A patch of exposed aromatic and aliphatic side chains, broken up by glycine-containing loops and a few arginines, poses a mixed chemical problem. A binder has to cover the greasy surface without stranding polar groups away from water. Our target is a DUF7053 domain-containing protein from Strophariaceae, possibly just one domain of it, and our binder is a 74-residue minibinder with three helices.

Target sequence: MWPFFLTREVTITKRLATSKEEVLAVLRPDTVLRTNPILTSVVPDVADDAAGPAGEARWYTIVEKVPLVGRLDTSTSFRCQWTDVADGVDMEVFAGAGTRLTTRLRVTPVDGGEVEYSDHVTFQGLFLLMPFIVSRAERSHGILRDIVAEKSMKSSDT

Starting binder: NDDFDDDDEAYVAIVRRYAEEIEAFEEELDSRDEDEVIERMREESPYLPGMSDERLREYLREIREILRAFRSLL

Computed backbone of the complex, before any changes:
């Protein structure tokens, strides 16, 4: 076996003191992608996504700053497919050098008027890039989770 | 906002951890015909978008640049 392309999976969960409806209202590209400071550009491929059927995939072209030691490539462009589903969001990222990420965000009500926010990512990519891919994605998804927590609980705090 | 110093230390640690695999991979790429490498990439990652030879050659060029940059960290 010539193990150049690997698959890894990561799941991170967070308890949020809010409702499923509040979390789902925040899980939108304008809220969680465009406010992410690592993503310097988030442009929809089709301007009239309000006309599409419910559950239809929407495509974005995203630019990310990638500061690497040695000043190799400080900027990369990739495509993200965003699909709303009943209990969350599916995302699929297609990046250079054969990199692919599949994300499933899920929101499950739990006792006490809270939800469990689950972030499951499958990483597919070159073996020597895998640590960088995982590290960058964990940081970006951590920012996403922080945005979701802050904005979904904002109206419930006094 | 940009925690670049922590990322640099992580990158160096990763390169050092995989230094032997990086060297082995470079030797394999240098010792093989490019068409053979492309065929291996297809076999290991059949779901890559746009499986044209031209697209995979572009990926291979990106991979070689990345390998060169990683070697400069050692």
């Amino acid at each position: 076996m010539w193990p150049f392309f690997l698959t890894r999976e990561v799941t991170i969960t967070k308890r949020l003191a809010t409702s499923k409806e509040e979390v789902l209202a925040v899980l939108r590209p304008d809220t969680v992608l465009r406010t992410n400071p690592i993503l310097t550009s988030v442009v929809p491929d089709v301007a009239d996504d309000a006309a599409g059927p419910a559950g239809e995939a929407r495509w974005y072209t995203i630019v990310e700053k990638v500061p690497l030691v040695g000043r190799l490539d400080t900027s990369t462009s990739f495509r993200c497919q965003w699909t709303d589903v009943a209990d969350g969001v599916d995302m699929e990222v297609f990046a250079g050098a054969g990199t692919r990420l599949t994300t499933r965000l899920r929101v499950t009500p739990v006792d006490g008027g809270e939800v469990e926010y689950s972030d499951h990512v499958t990483f597919q990519g070159l073996f020597l890039l895998m640590p960088f891919i995982v590290s960058r994605a964990e940081r970006s998804h951590g920012i996403l989770r922080d945005i979701v927590a802050e904005k979904s609980m904002k109206s419930s705090d006094t | 906002n940009d925690d670049f110093d922590d990322d640099d230390e992580a990158y160096v640690a990763i390169v050092r951890r995989y230094a032997e695999e990086i060297e082995a991979f470079e030797e394999e790429l240098d010792s093989r015909d490019e068409d053979e490498v492309i065929e291996r990439m297809r076999e290991e990652s059949p779901y890559l978008p746009g499986m044209s030879d031209e697209r995979l050659r572009e990926y291979l060029r990106e991979i070689r640049e990345i390998l060169r940059a990683f070697r400069s960290l050692l």

Every structure here, and every gain, loss or tie in binding, is computed rather than measured. Each variant is made from the best design so far, called the parent, and all substitutions are in the binder. The first parent has no reliably predicted placement on the target.

## Variant 1: I22L and E28K

It seems that I22L and E28K, placed together in the parent, are unfavorable to predicted binding. Both lie in helix 1, where one moves a side-chain branch and the other reverses a charge. Neither design docks convincingly, so contacts cannot explain the result. We keep the starting binder.

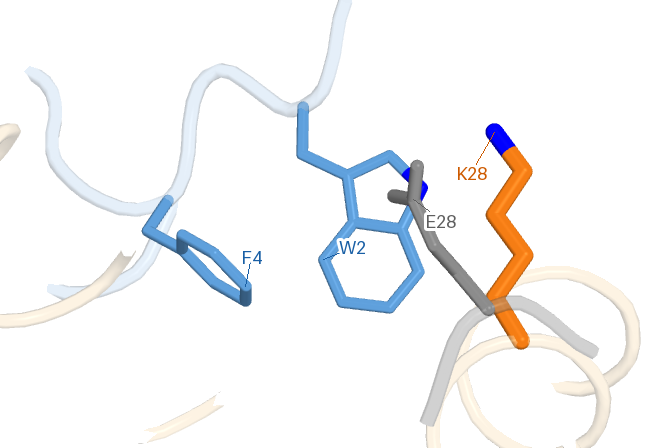
E28K with target W2 and F4, showing the old side chain in gray, the new one in orange and target residues in blue. These views use one predicted model apiece and draw its polar contacts as dashes; the text counts only contacts that most of the models share.

## Variant 2: R40K and Y47W

If R40K and Y47W are tested together, the variant is expected to come out ahead of the parent. A definite binding mode now appears. In helix 2, K40 lies against target M1, W2 and F4 and hydrogen bonds to the W2 backbone. In the following loop, W47 meets target F5, R100 and Q124, and its backbone hydrogen bonds to R100. The broad indole ring may provide an anchor, although this pair cannot tell us which substitution matters. Both are carried forward.

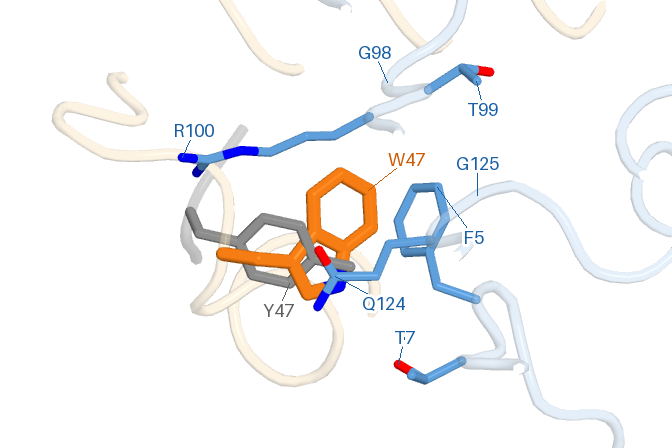
Y47W with target F5, R100, Q124 and their neighbors.

## Variant 3: F25M

If we introduce F25M, what we see is tighter predicted binding. In helix 1, phenylalanine touches target F4, L126, F127 and L128, whereas methionine touches W2, F4 and L126. The whole binder shifts: its D8 leaves target L68 and V69 for a salt bridge with R71, and its Y11 reaches target V69 and R71. A flexible side chain plausibly lets the helix settle better than a rigid ring does. We keep M25.

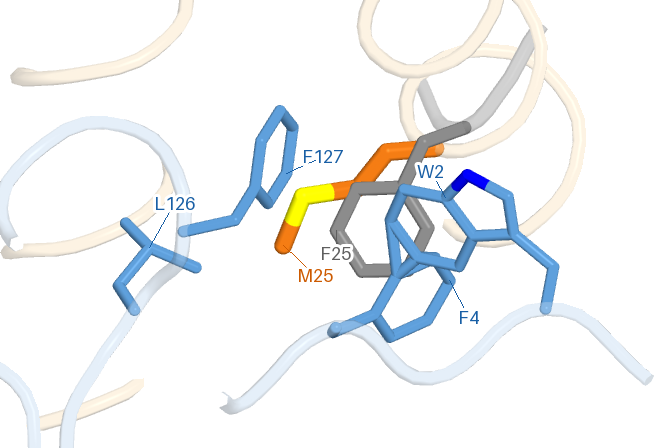
F25M with target W2, F4, L126 and F127, the old binder superimposed on the new pose.

## Variant 4: S45L

Consider the binder carrying S45L, which is predicted to outperform the parent. The loop serine only grazes target F5, while leucine rests against it. The likely benefit is that a larger, nonpolar side chain shields this ring from water. L45 joins the parent.

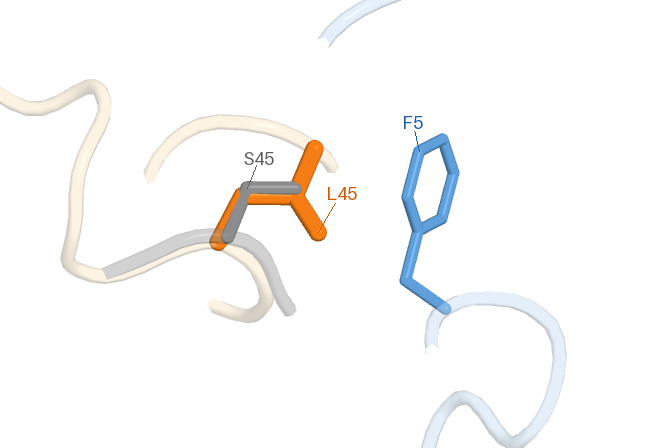
S45L with target F5.

## Variant 5: E28N and Y59S

The pair E28N and Y59S appears unfavorable to computed binding. In helix 1, E28 contacts target W2 and F4, but asparagine retains only F4. In helix 3, Y59 covers target G96, A97 and G98, while serine hardly reaches A97 and G98. Both shorter side chains give up contact, so either could be responsible. Neither is kept.

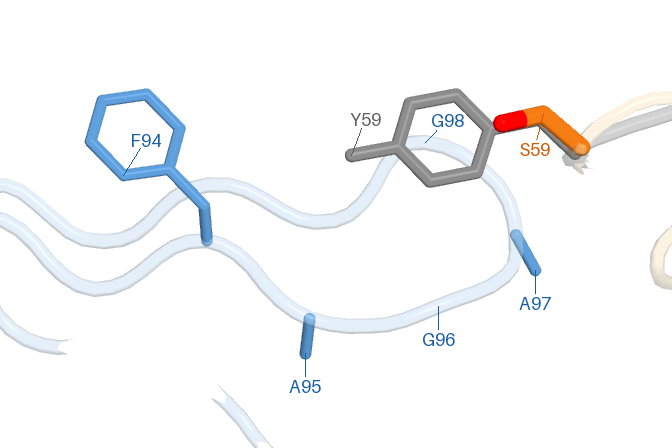
Y59S with the target stretch from F94 to G98.

## Variant 6: Y18N

If Y18N is tested, it is predicted to fall far behind the parent. Tyrosine and asparagine both touch target F127 from helix 1, so the local contacts do not explain the large drop. Farther away, binder D8 loses its salt bridge with target R71, and binder I66 loses target L72, which may reflect a disturbed fit in this particular parent. Y18 stays.

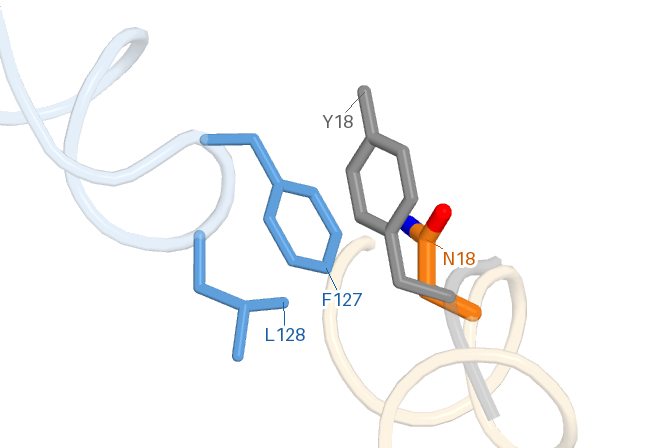
Y18N with target F127 and L128.

## Variant 7: Y11M

Introducing Y11M gives tighter modelled binding. From helix 1, tyrosine contacts target V69 and F132, and methionine keeps these while adding R71. Binder D7 also gains target V69, although binder A69 loses target L72. A slender, uncharged chain probably adapts well to the space between the nonpolar groups and the arginine's hydrocarbon stem. M11 is carried forward.

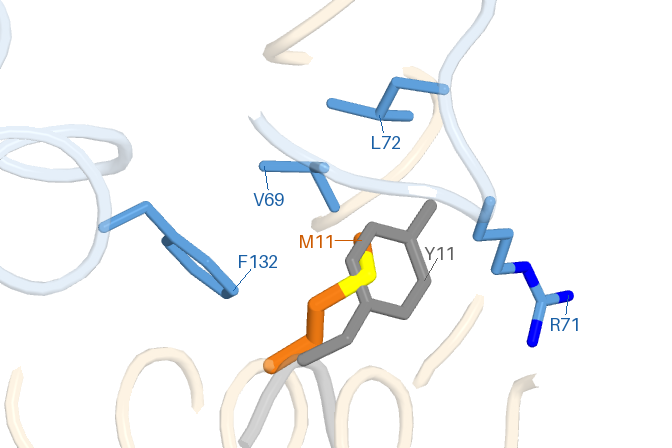
Y11M with target V69, R71, L72 and F132.

## Variant 8: K40R

Now take the binder carrying K40R, which matches the parent in predicted binding. In this parent, lysine leans on target W2. Arginine adds contact with target M1 and a hydrogen bond to its backbone, and binder D7 gains target F132. However, binder D8, A24 and E28 lose packing against target R71, F4 and W2, respectively.

Because this reversion costs nothing evident, Y47W is the likelier source of the gain in variant 2, though the background has since changed. We retain K40.

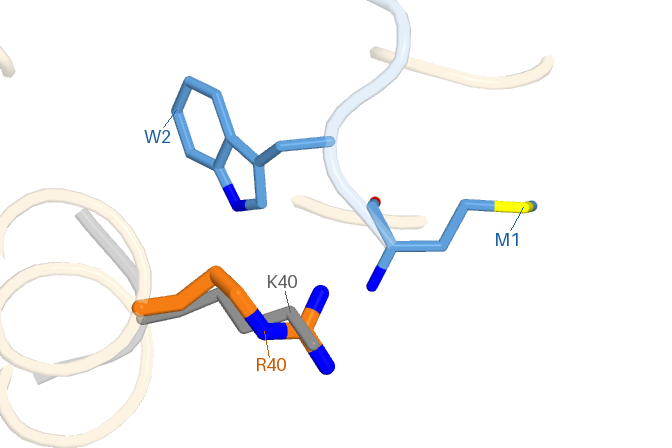
K40R with target M1 and W2.

## Variant 9: E21D

It seems that E21D, when placed in the parent, is inconsequential for predicted binding. Both acids touch target F127 from helix 1. Removing a methylene preserves the charge and the contact, which may be why little changes. The parent keeps E21.

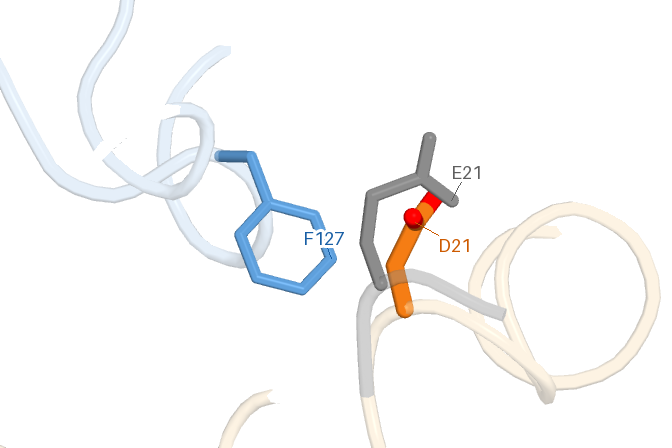
E21D with target F127.

## Variant 10: M11W

If M11W is tested, we expect it to come out behind the parent. Tryptophan keeps target V69 and F132 and trades R71 for L68 and L129. Binder F4, A69 and L73 gain contacts too. Yet binder D7 loses target V69 and its hydrogen bond to the G70 backbone, and binder D8 no longer rests on target R71. The bulky ring may push its neighbors off this target loop, at a cost that the added nonpolar contact does not repay. M11 stays.

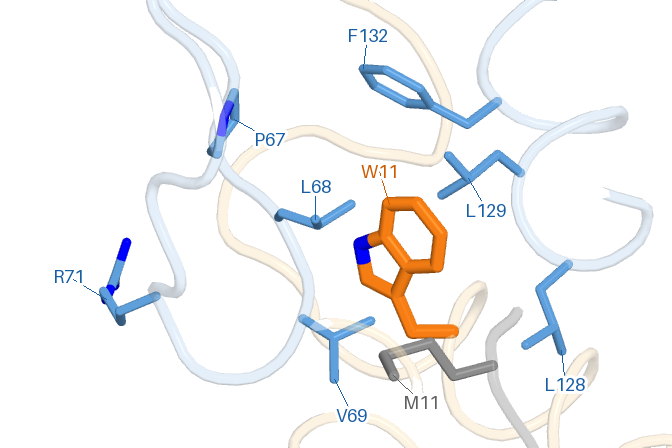
M11W with target L68, V69, R71, L129, F132 and nearby residues.

## Variant 11: I63R

If we introduce I63R, the prediction is much looser binding. Isoleucine in helix 3 sits against target F5 and A97, and with arginine the binder no longer finds a dependable placement. A long, charged side chain presumably cannot fit this nonpolar spot or make up for the water it would shed. We keep I63.

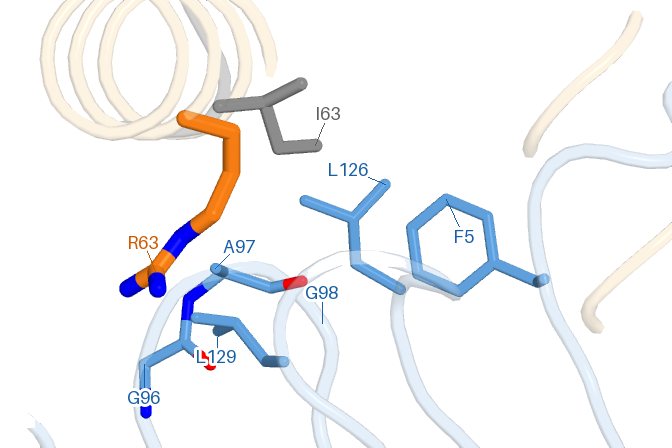
I63R superimposed on the earlier pose, with target residues including F5, A97, L126 and L129.

## Variant 12: Y59L

The binder carrying Y59L is computed to bind about as well as the parent. Leucine holds target A97 and G98 but gives up G96. Elsewhere, binder M25 gains target F127 and binder F70 gains target L129 and F132, while binder D8 and I63 lose packing against target R71 and A97, respectively. An aromatic ring thus seems dispensable when a sizeable nonpolar group replaces it. With no advantage to the change, Y59 remains.

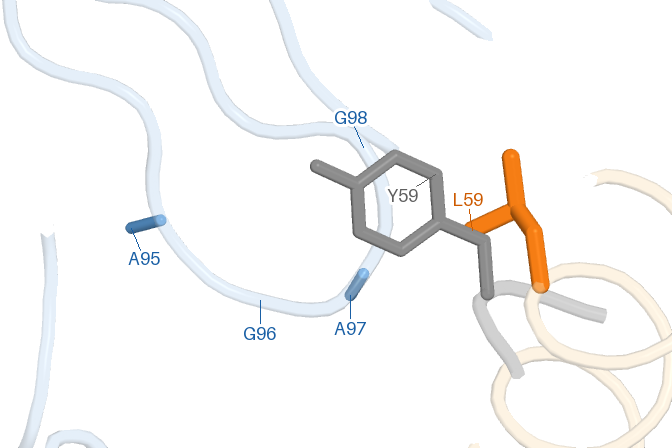
Y59L with target A95, G96, A97 and G98.

## Variant 13: Y18N

Placed in the current parent, Y18N seems inconsequential for predicted binding. Asparagine again preserves contact with target F127. Binder D7 gains target F132, and binder D8 loses packing against target R71.

The same substitution is very costly in variant 6, whose parent differs only in having Y11 instead of M11. Perhaps methionine makes the fit of helix 1 more forgiving. A substitution's effect can depend on its background. We leave Y18 in place.

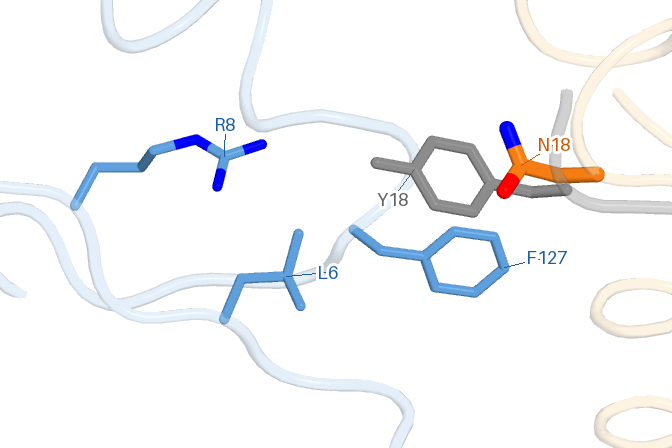
Y18N with target L6, R8 and F127.

## Variant 14: M51E

If M51E is tested, it is predicted to finish ahead of the parent. The loop methionine has no lasting contact with the target, whereas glutamate forms a salt bridge with target R79. Binder E44 also gains target M1 and a hydrogen bond to the W2 backbone, and binder L48 reaches target F94. Charge pairing from a previously idle position is a reasonable explanation. We adopt E51.

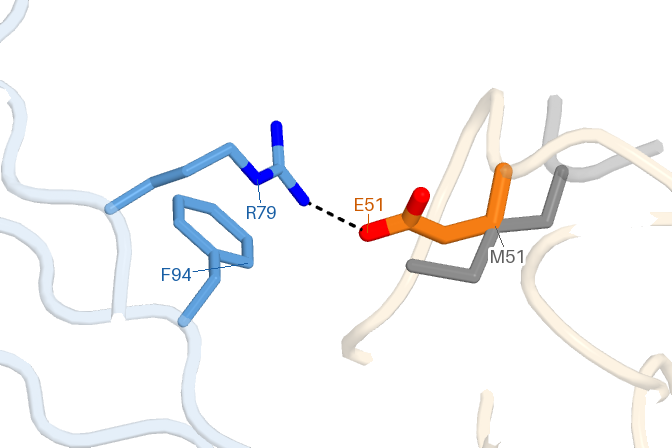
M51E with target R79 and F94.

## Variant 15: Y18Q and L45F

If we introduce Y18Q and L45F together, we see far looser modelled binding. In the parent, Y18 contacts target F127 and L45 contacts target F5, but the variant has no trustworthy docked structure. Phenylalanine might crowd the binder's loop, or glutamine might unsettle helix 1. We cannot separate the two, and neither is kept.

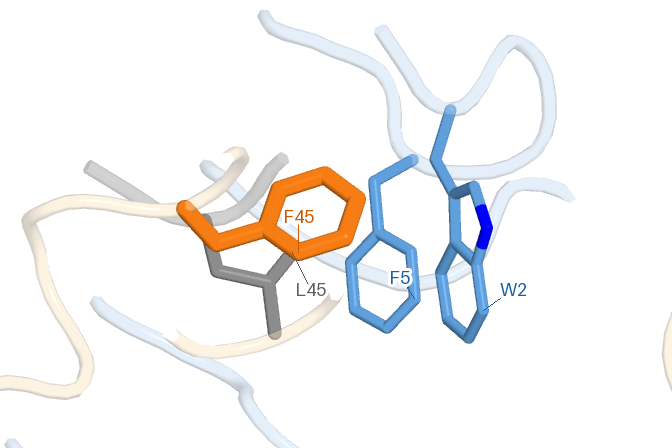
L45F with target W2 and F5.

## Variant 16: M11R

Here we have the binder carrying M11R, which is predicted to underperform the parent. Arginine keeps target V69 and hydrogen bonds to the G70 backbone, but loses R71 and F132. As with tryptophan, binder D7 and D8 lose contacts with that target loop, even though binder F70 gains target V69 and F132. Extra length and a positive charge near target R71 may both hurt. We keep M11.

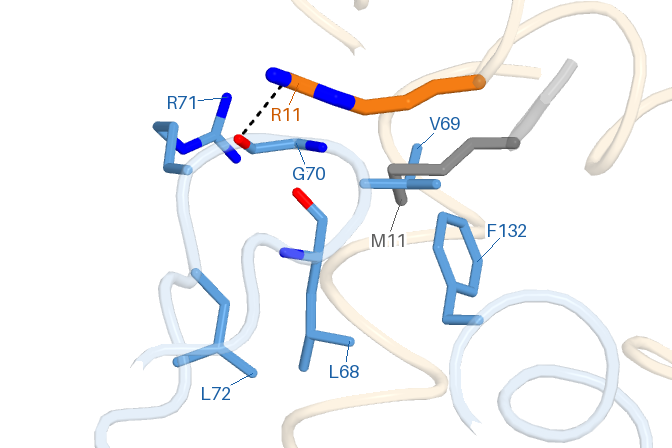
M11R with target F132 and the stretch from L68 to L72.

## Variant 17: E44L

It seems that E44L is unfavorable to computed binding. Both side chains touch target M1 and W2 from helix 2, but the hydrogen bond to the W2 backbone disappears with leucine. Binder E28 also loses its hydrogen bond to target W2. This greasy-looking end of the target apparently benefits from polar partners as well. E44 stays.

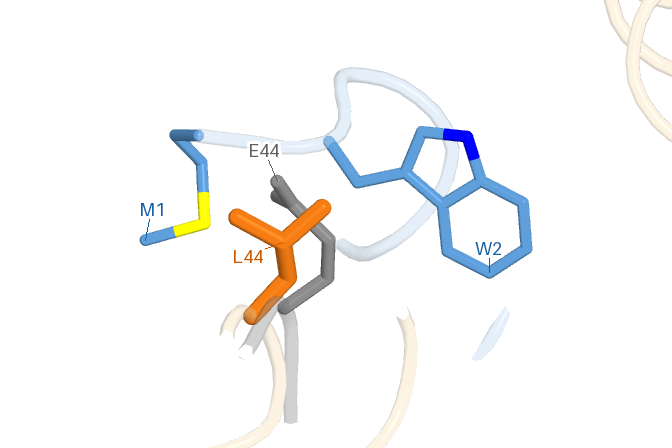
E44L with target M1 and W2.

## Variant 18: K40L

If K40L is tested, it is expected to come out level with the parent. Leucine lies against target W2 just as lysine does. Together with the arginine result, this suggests that hydrocarbon contact is enough here and the charge is optional. The parent is unchanged.

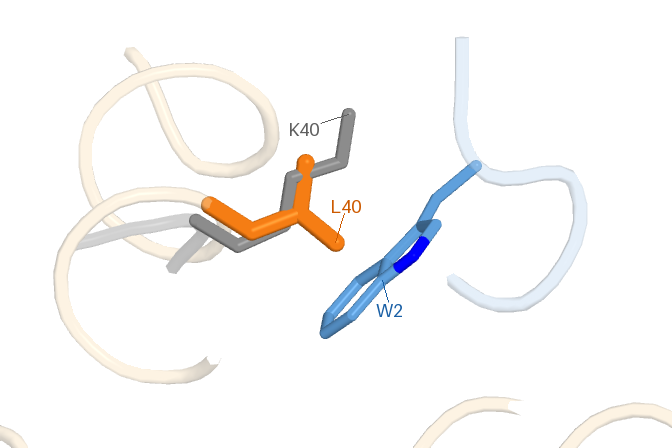
K40L with target W2.

## What this target wants

The best design overall carries Y11M, F25M, R40K, S45L, Y47W and M51E. It is predicted to bind far better than the start, with a confidently modelled interface.

Final binder: NDDFDDDDEAMVAIVRRYAEEIEAMEEELDSRDEDEVIEKMREELPWLPGESDERLREYLREIREILRAFRSLL

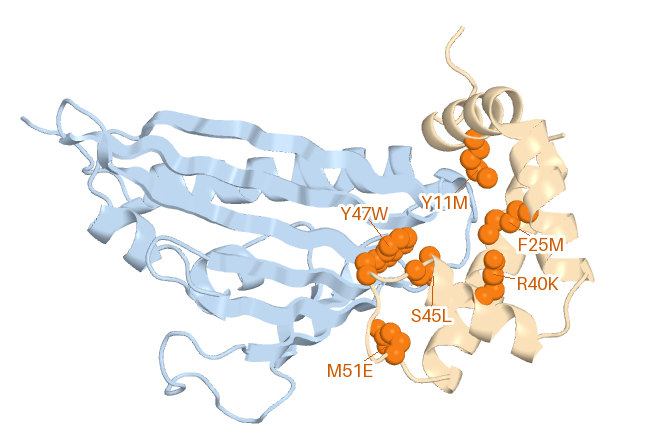
The final complex, with the target in pale blue, the binder in pale orange and side chains that differ from the start as orange spheres.

The predictions favor flexible, nonpolar side chains at two points on helix 1: M11 against target V69, R71 and F132, and M25 against target F4, F5 and L126. They also favor a hydrophobic cluster around target F5, built from binder L45, W47 and I63. Binder I14, I22, I66, L67 and F70 cover the region around target L128, although no variant tests them individually.

Around this core, the predictions favor acidic partners: binder E51 for target R79, and binder E44 for the backbone of target W2. Binder D7 and D8 engage target G70 and R71 in the model. There is more freedom at binder position 21 (either acid), position 40 (lysine, arginine or leucine) and position 59 (tyrosine or leucine), while tyrosine is the safer choice at 18.

The changes to avoid, by these predictions, are arginine at binder position 63, large rings or arginine at 11, a return to phenylalanine at 25, and trading the hydrogen-bonding glutamate at 44 for plain hydrocarbon.